# Reading the interface of a minibinder against a DUF4382 protein

The target, a bacterial DUF4382 domain-containing protein: MRYLTLLLLACAGVAAAACGNSTGLQAFRTNVVDTVSLYALSGTLVSKPSGYAILNGPVRTEQVVSFDFAFDIDTAGRAVFLPTGALKLGQQSGLQISKLAFDSIRIAPTDKYQLDSAVVVQDSSVVLAHSAQVACGNGFLSAFYAKLHILAIDTTSTPNGRRIDFAILADLNCGFRGLEPGLPTQ

The starting 70-residue minibinder: DIMKRLKNIRFRAEYLIKNPPELDTTIERLEQVLEVAEAVPDEGLSEEERALKEKIIKLLKDEIAKRKAQ

A model of the two together, with the target as the first chain:
């Protein structure tokens, strides 16, 4: 009985590594919730990250080859997320406000993203994001997907102000849209 | 891809010029972006990439000079 238990644990480990979805692609990266801060493109030190790359996290937009969205505070004082099309960098990334609670979103939708206009956000807003299109294995075309929960917006002009704080869970497995913690199955 | 990096530097420069900070720190911000543009090495740039880098640097230097004259 002890050897059978050890064999079952070993088989379970191998089976977990072989987990895939309907496309035949494999998921190897667990989804985790991170807490992130971005600083406004306007009125903030250039050394502070204003952009976000789903694969890489917070970035300074002038220091990287690509990013997926940026944060600013518009002239009306509203917090906005700006996809790459809204920044005149090409209509590749997308954003949308979700009506669902952050914890209720199990899978990313594939439609209704804003690619070329600002998305206004408020405290407690839930946002869905996708990266530019990527080619996965098998030639399958997809994107990387994430869900965000806005935790705080600081519009003050202090050194650490003009900042948005959010929780984010990204699915970093190519060809997957699962937005639950852990290893995605879809 | 150096061309994508140069386009992002151009975006940041143009965005800052069009959307200057509420505080009067715009010259400092422009100089920081200029430093990033100048740090892109000249070696290995295509003719198109070199032309874009030179345009970005000129844009930033002209705007800095204009604001310092005010």

The site is mostly loops. The binder's first helix lies against target L41, E62, V64, V65, D72, L87 and L89. The loop after it touches target G43, and the second helix meets target T44 to V46 and E62.

Every structure and every effect on binding here is computed, not measured. Each round ranks a variant against the running best, initially the starting design.

## Round 1: I9->G and V36->S

Together, I9->G and V36->S are likely a large setback. Binder I9 and V36 rest against target E62 from different helices, and without them the binder cannot be placed reliably. Lost packing and glycine's tendency to loosen helices may both contribute. The starting design stays.

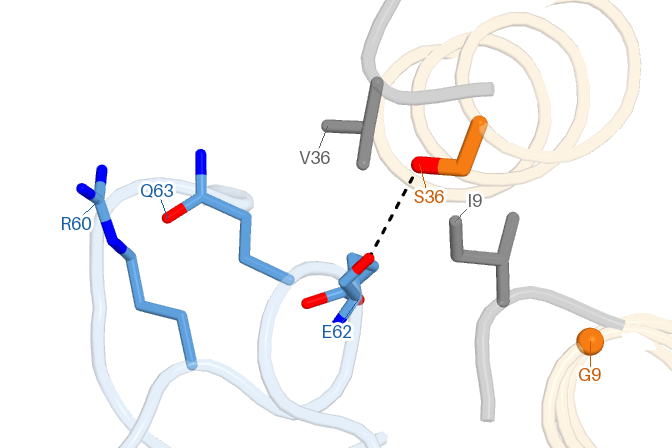
I9->G and V36->S near target R60, E62 and Q63, with old side chains gray, new ones orange and target residues blue. Each close-up shows one of several predicted models, with close polar atoms joined by dashes; the discussion ignores those that don't recur across predictions.

## Round 2: P21->T

P21->T, compared with the running best, is predicted to enhance affinity greatly. Both residues sit against target G43, so the contacts do not explain the gain. Perhaps releasing proline's backbone constraint lets the binder's loop settle better. T21 is carried forward.

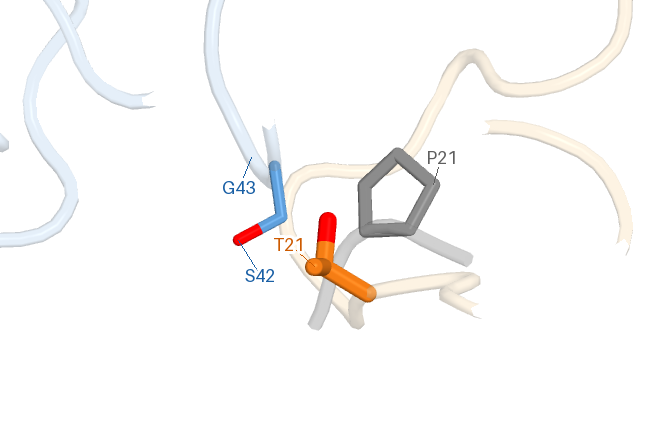
P21->T beside target S42 and G43.

## Round 3: I9->N and R12->M

The binder is modified through I9->N and R12->M, and its predicted affinity falls steeply. Binder R12 forms a salt bridge with target E62 and a hydrogen bond to the target L41 backbone. Methionine can replace neither, while asparagine makes a packing position polar. No dependable pose emerges, and either substitution could be responsible. Both are dropped.

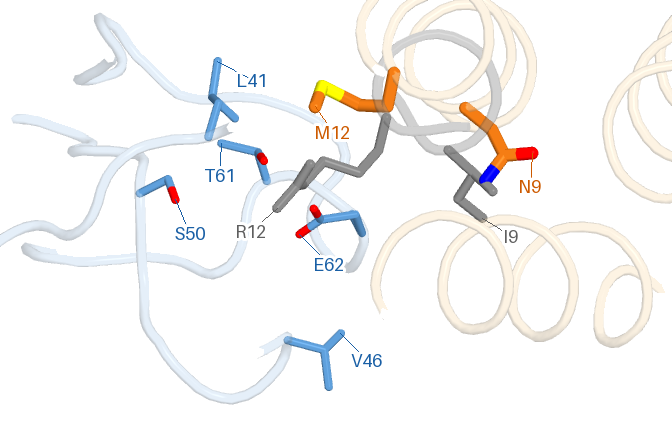
I9->N and R12->M among target L41, V46, T61 and E62.

## Round 4: T21->S and V33->M

Here is the prediction for T21->S and V33->M: binding is down. Serine, lacking threonine's methyl group, only grazes target G43, and binder position 33 trades target V46 for E62. Binder D24 gains contacts with target S42 and G43, apparently too little to compensate, while binder R29 leaves target T44. Neither substitution is kept.

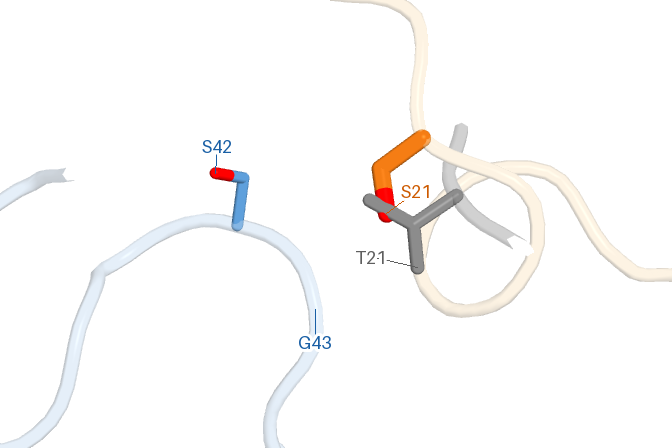
T21->S beside target S42 and G43.

## Round 5: F11->M and Q32->E

The pairing of F11->M and Q32->E is likely an improvement. Flexible methionine keeps target L87 and L89 and exchanges L41 for F67, perhaps fitting this hydrophobic patch better than a rigid ring. Glutamate retains glutamine's hydrogen bond to the target V46 backbone and adds contact with L45. Binder R5 also gains hydrogen bonds to target Q63 and the E62 backbone. Both substitutions advance, their contributions unseparated.

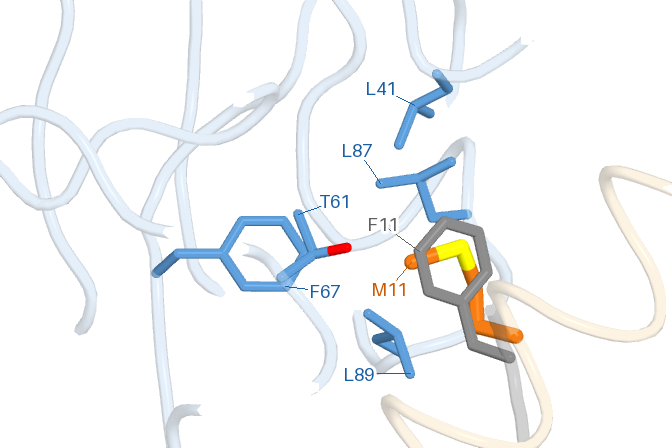
F11->M among target L41, T61, F67, L87 and L89.

## Round 6: I2->M

Compared with the running best, I2->M is predicted to enhance affinity. Neither side chain, at the start of the first helix, holds a steady contact with the target, so the interface offers no explanation. M2 is kept.

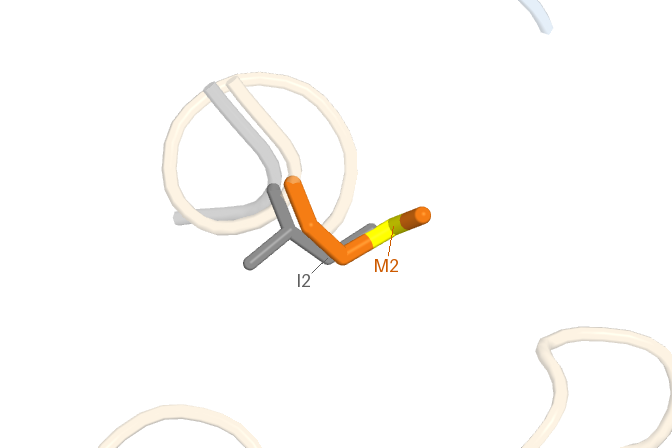
I2->M, with no target residue close enough to draw.

## Round 7: R29->L

With R29->L in place, the binder's computed affinity falls. On the second helix, leucine still touches target T44 and L45 and adds G43. Elsewhere, binder R12 loses its hydrogen bond to target T61, and binder R5 its packing against target Q63, suggesting a cost spread across the interface. R29 stays.

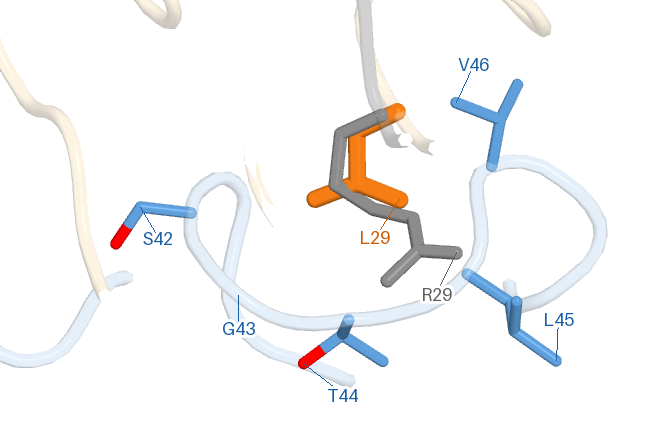
R29->L along the target loop from S42 to V46.

## Round 8: N8->A

The call for N8->A is that predicted binding is down. Binder N8 hydrogen-bonds to the target V64 backbone and lies against F67, whereas alanine only brushes target T61, V64 and L89. Exposed loop backbone offers polar groups that an amide can satisfy and a methyl cannot, which probably explains the loss. N8 stays.

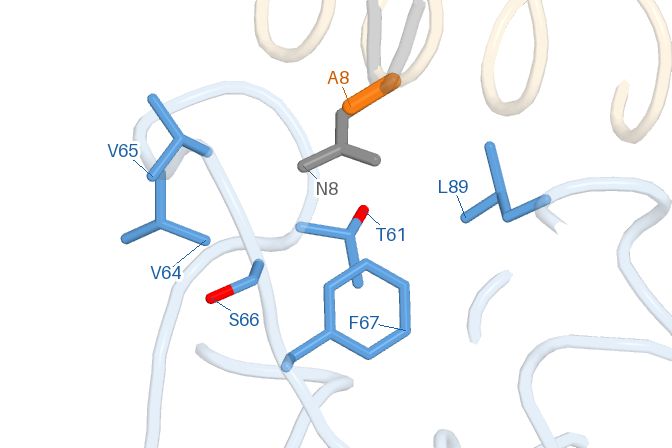
N8->A near target T61, V64, F67 and L89.

## Round 9: R5->E and E32->K

Combining R5->E and E32->K is likely a major setback. Binder R5 hydrogen-bonds to target E62 and Q63, and binder E32 to target V46. With both charges reversed, no convincing complex is found. Repulsion between binder E5 and target E62 is plausible, though the lysine may matter too. Both are discarded.

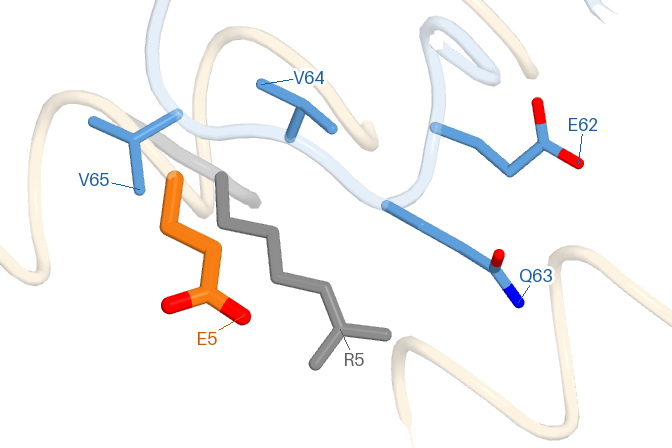
R5->E beside target E62, Q63, V64 and V65.

## Round 10: M11->V and L16->F

Relative to the running best, M11->V and L16->F are predicted to reduce affinity. The shorter valine keeps target L87 and L89 but loses T61 and F67. Phenylalanine extends binder position 16 from target S42 onto L41 and V46, while binder R12 swaps its hydrogen bond to target T61 for others to T44 and L45. These additions seem not to repay the losses, and the pair is dropped.

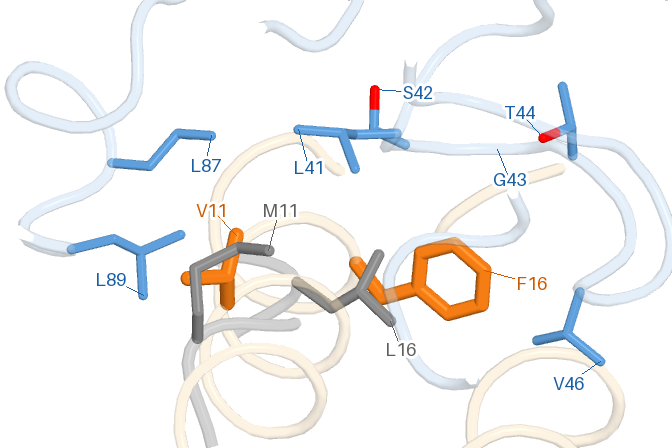
M11->V and L16->F near target L41, S42, V46, L87 and L89.

## Round 11: K18->E and R67->L

The binder is modified through K18->E and R67->L, and its expected affinity rises. Binder K18 holds a positive charge near target K88, and glutamate turns that repulsion into a salt bridge. Binder position 67, on the third helix, has no lasting target contact either way. The charge pairing is the likelier cause, although it is not tested alone. Both go forward.

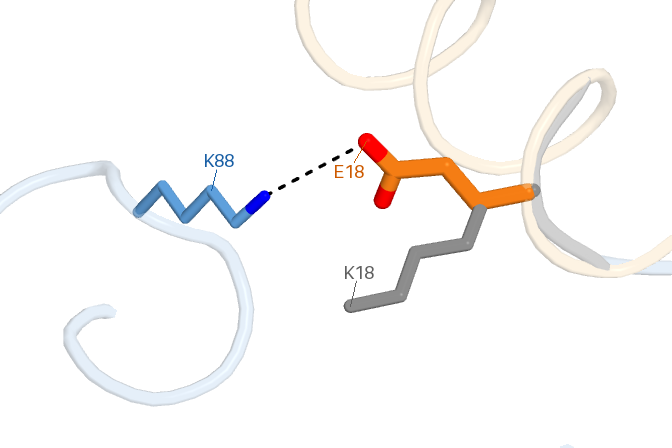
K18->E beside target K88.

## Round 12: E32->V

Here is the prediction for E32->V: binding is sharply down. Valine still touches target V46, but its side chain cannot hydrogen-bond to that backbone. Binder R5 also loses its hydrogen bonds to target E62 and Q63, though binder R12 and R29 gain contacts. The polar link at position 32 may help seat the whole binder. E32 stays.

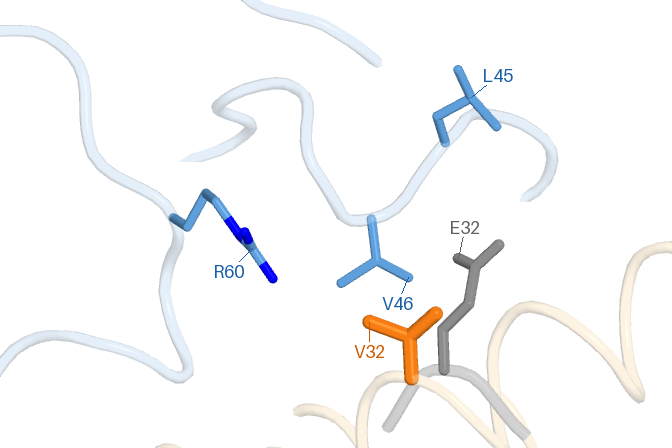
E32->V near target L45, V46 and R60.

## Round 13: N8->E and M11->I

N8->E with M11->I is likely a large setback. Binder position 8 gives up target V64 and F67 for L89, and isoleucine reaches only target K88 and L89. The pose shifts, gaining contacts at target G43 and T44 while losing others at E62, Q63 and V65. The first helix appears to lose its seating, and neither substitution is kept.

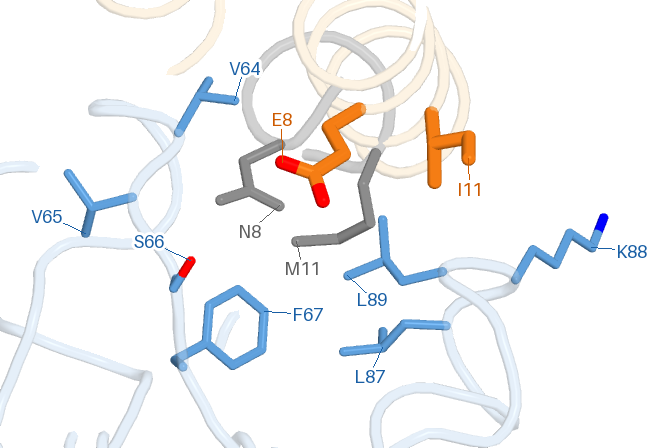
N8->E and M11->I among target V64, F67, L87, K88 and L89.

## Round 14: N8->D and L16->F

Against the running best, N8->D and L16->F are predicted to reduce affinity severely. Binder N8 normally meets target V64 and F67, and binder L16 meets target S42, but this variant has no trustworthy placement. Aspartate resembles asparagine without its hydrogen-bond donor, a possible cause that cannot be separated from the bulkier phenylalanine. Both are dropped.

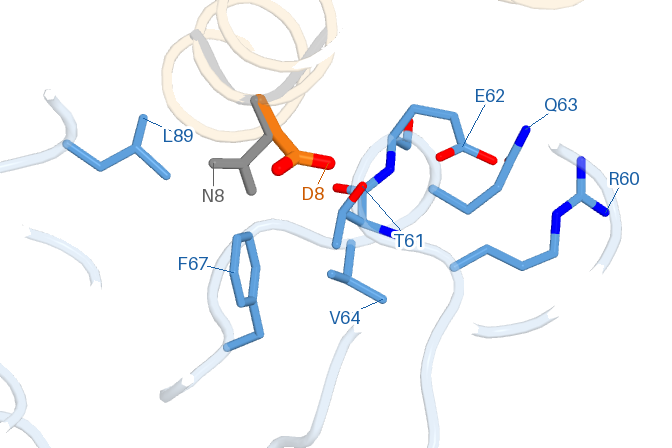
N8->D, laid onto the earlier design's pose, near target T61, E62, V64 and F67.

## Round 15: R29->K

With R29->K, the binder's modelled affinity falls steeply. Lysine keeps the charge and gains a hydrogen bond to the target T44 backbone, but loses L45. Binder R5 also lets go of target E62, Q63 and V64. Since leucine falls short as well, arginine's length and broad guanidinium group may matter more than charge or packing alone. R29 stays.

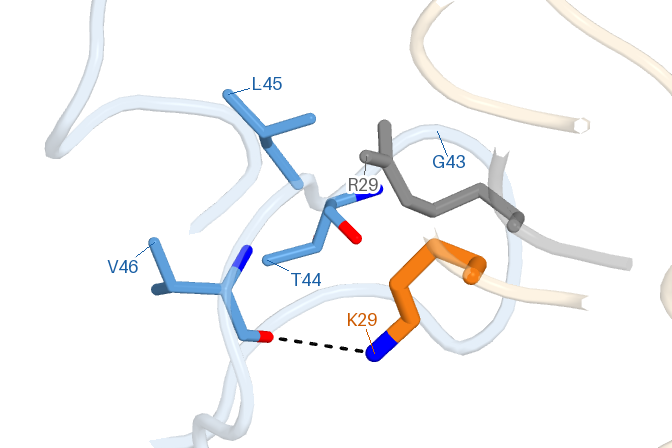
R29->K beside target G43, T44, L45 and V46.

## What this target wants

The best design overall: DMMKRLKNIRMRAEYLIENPTELDTTIERLEEVLEVAEAVPDEGLSEEERALKEKIIKLLKDEIAKLKAQ

It carries I2->M, F11->M, K18->E, P21->T, Q32->E and R67->L, and is predicted to bind far better than the start.

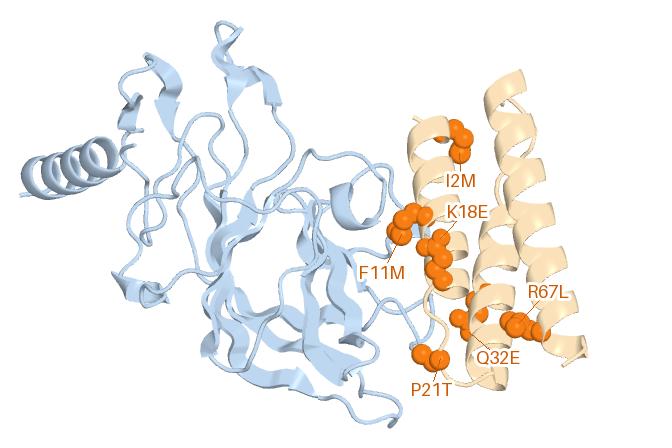
The final complex, with the target pale blue, the binder pale orange and side chains that differ from the start as orange spheres.

On the binder's first helix, the predictions favor hydrogen-bond donors at R5, N8 and R12, facing target backbone and the acidic E62. They favor flexible, hydrophobic M11 against target F67, L87 and L89, and acidic E18 opposite target K88. Apart from N8, these preferences rest on paired substitutions. Binder Y15 hydrogen-bonds to target D72 but is never varied.

Along the target loop from S42 to V46, they favor threonine at binder position 21, arginine at 29 and a hydrogen-bonding side chain at 32. Away from the interface, binder M2 helps for reasons unknown.

The predictions argue against removing the binder's N8 amide, replacing R29 with leucine or lysine, or putting valine at 32. They also disfavor shrinking I9 and V36 together, reversing the charges at 5 and 32 together, and the combinations tried with valine or isoleucine at 11 or phenylalanine at 16.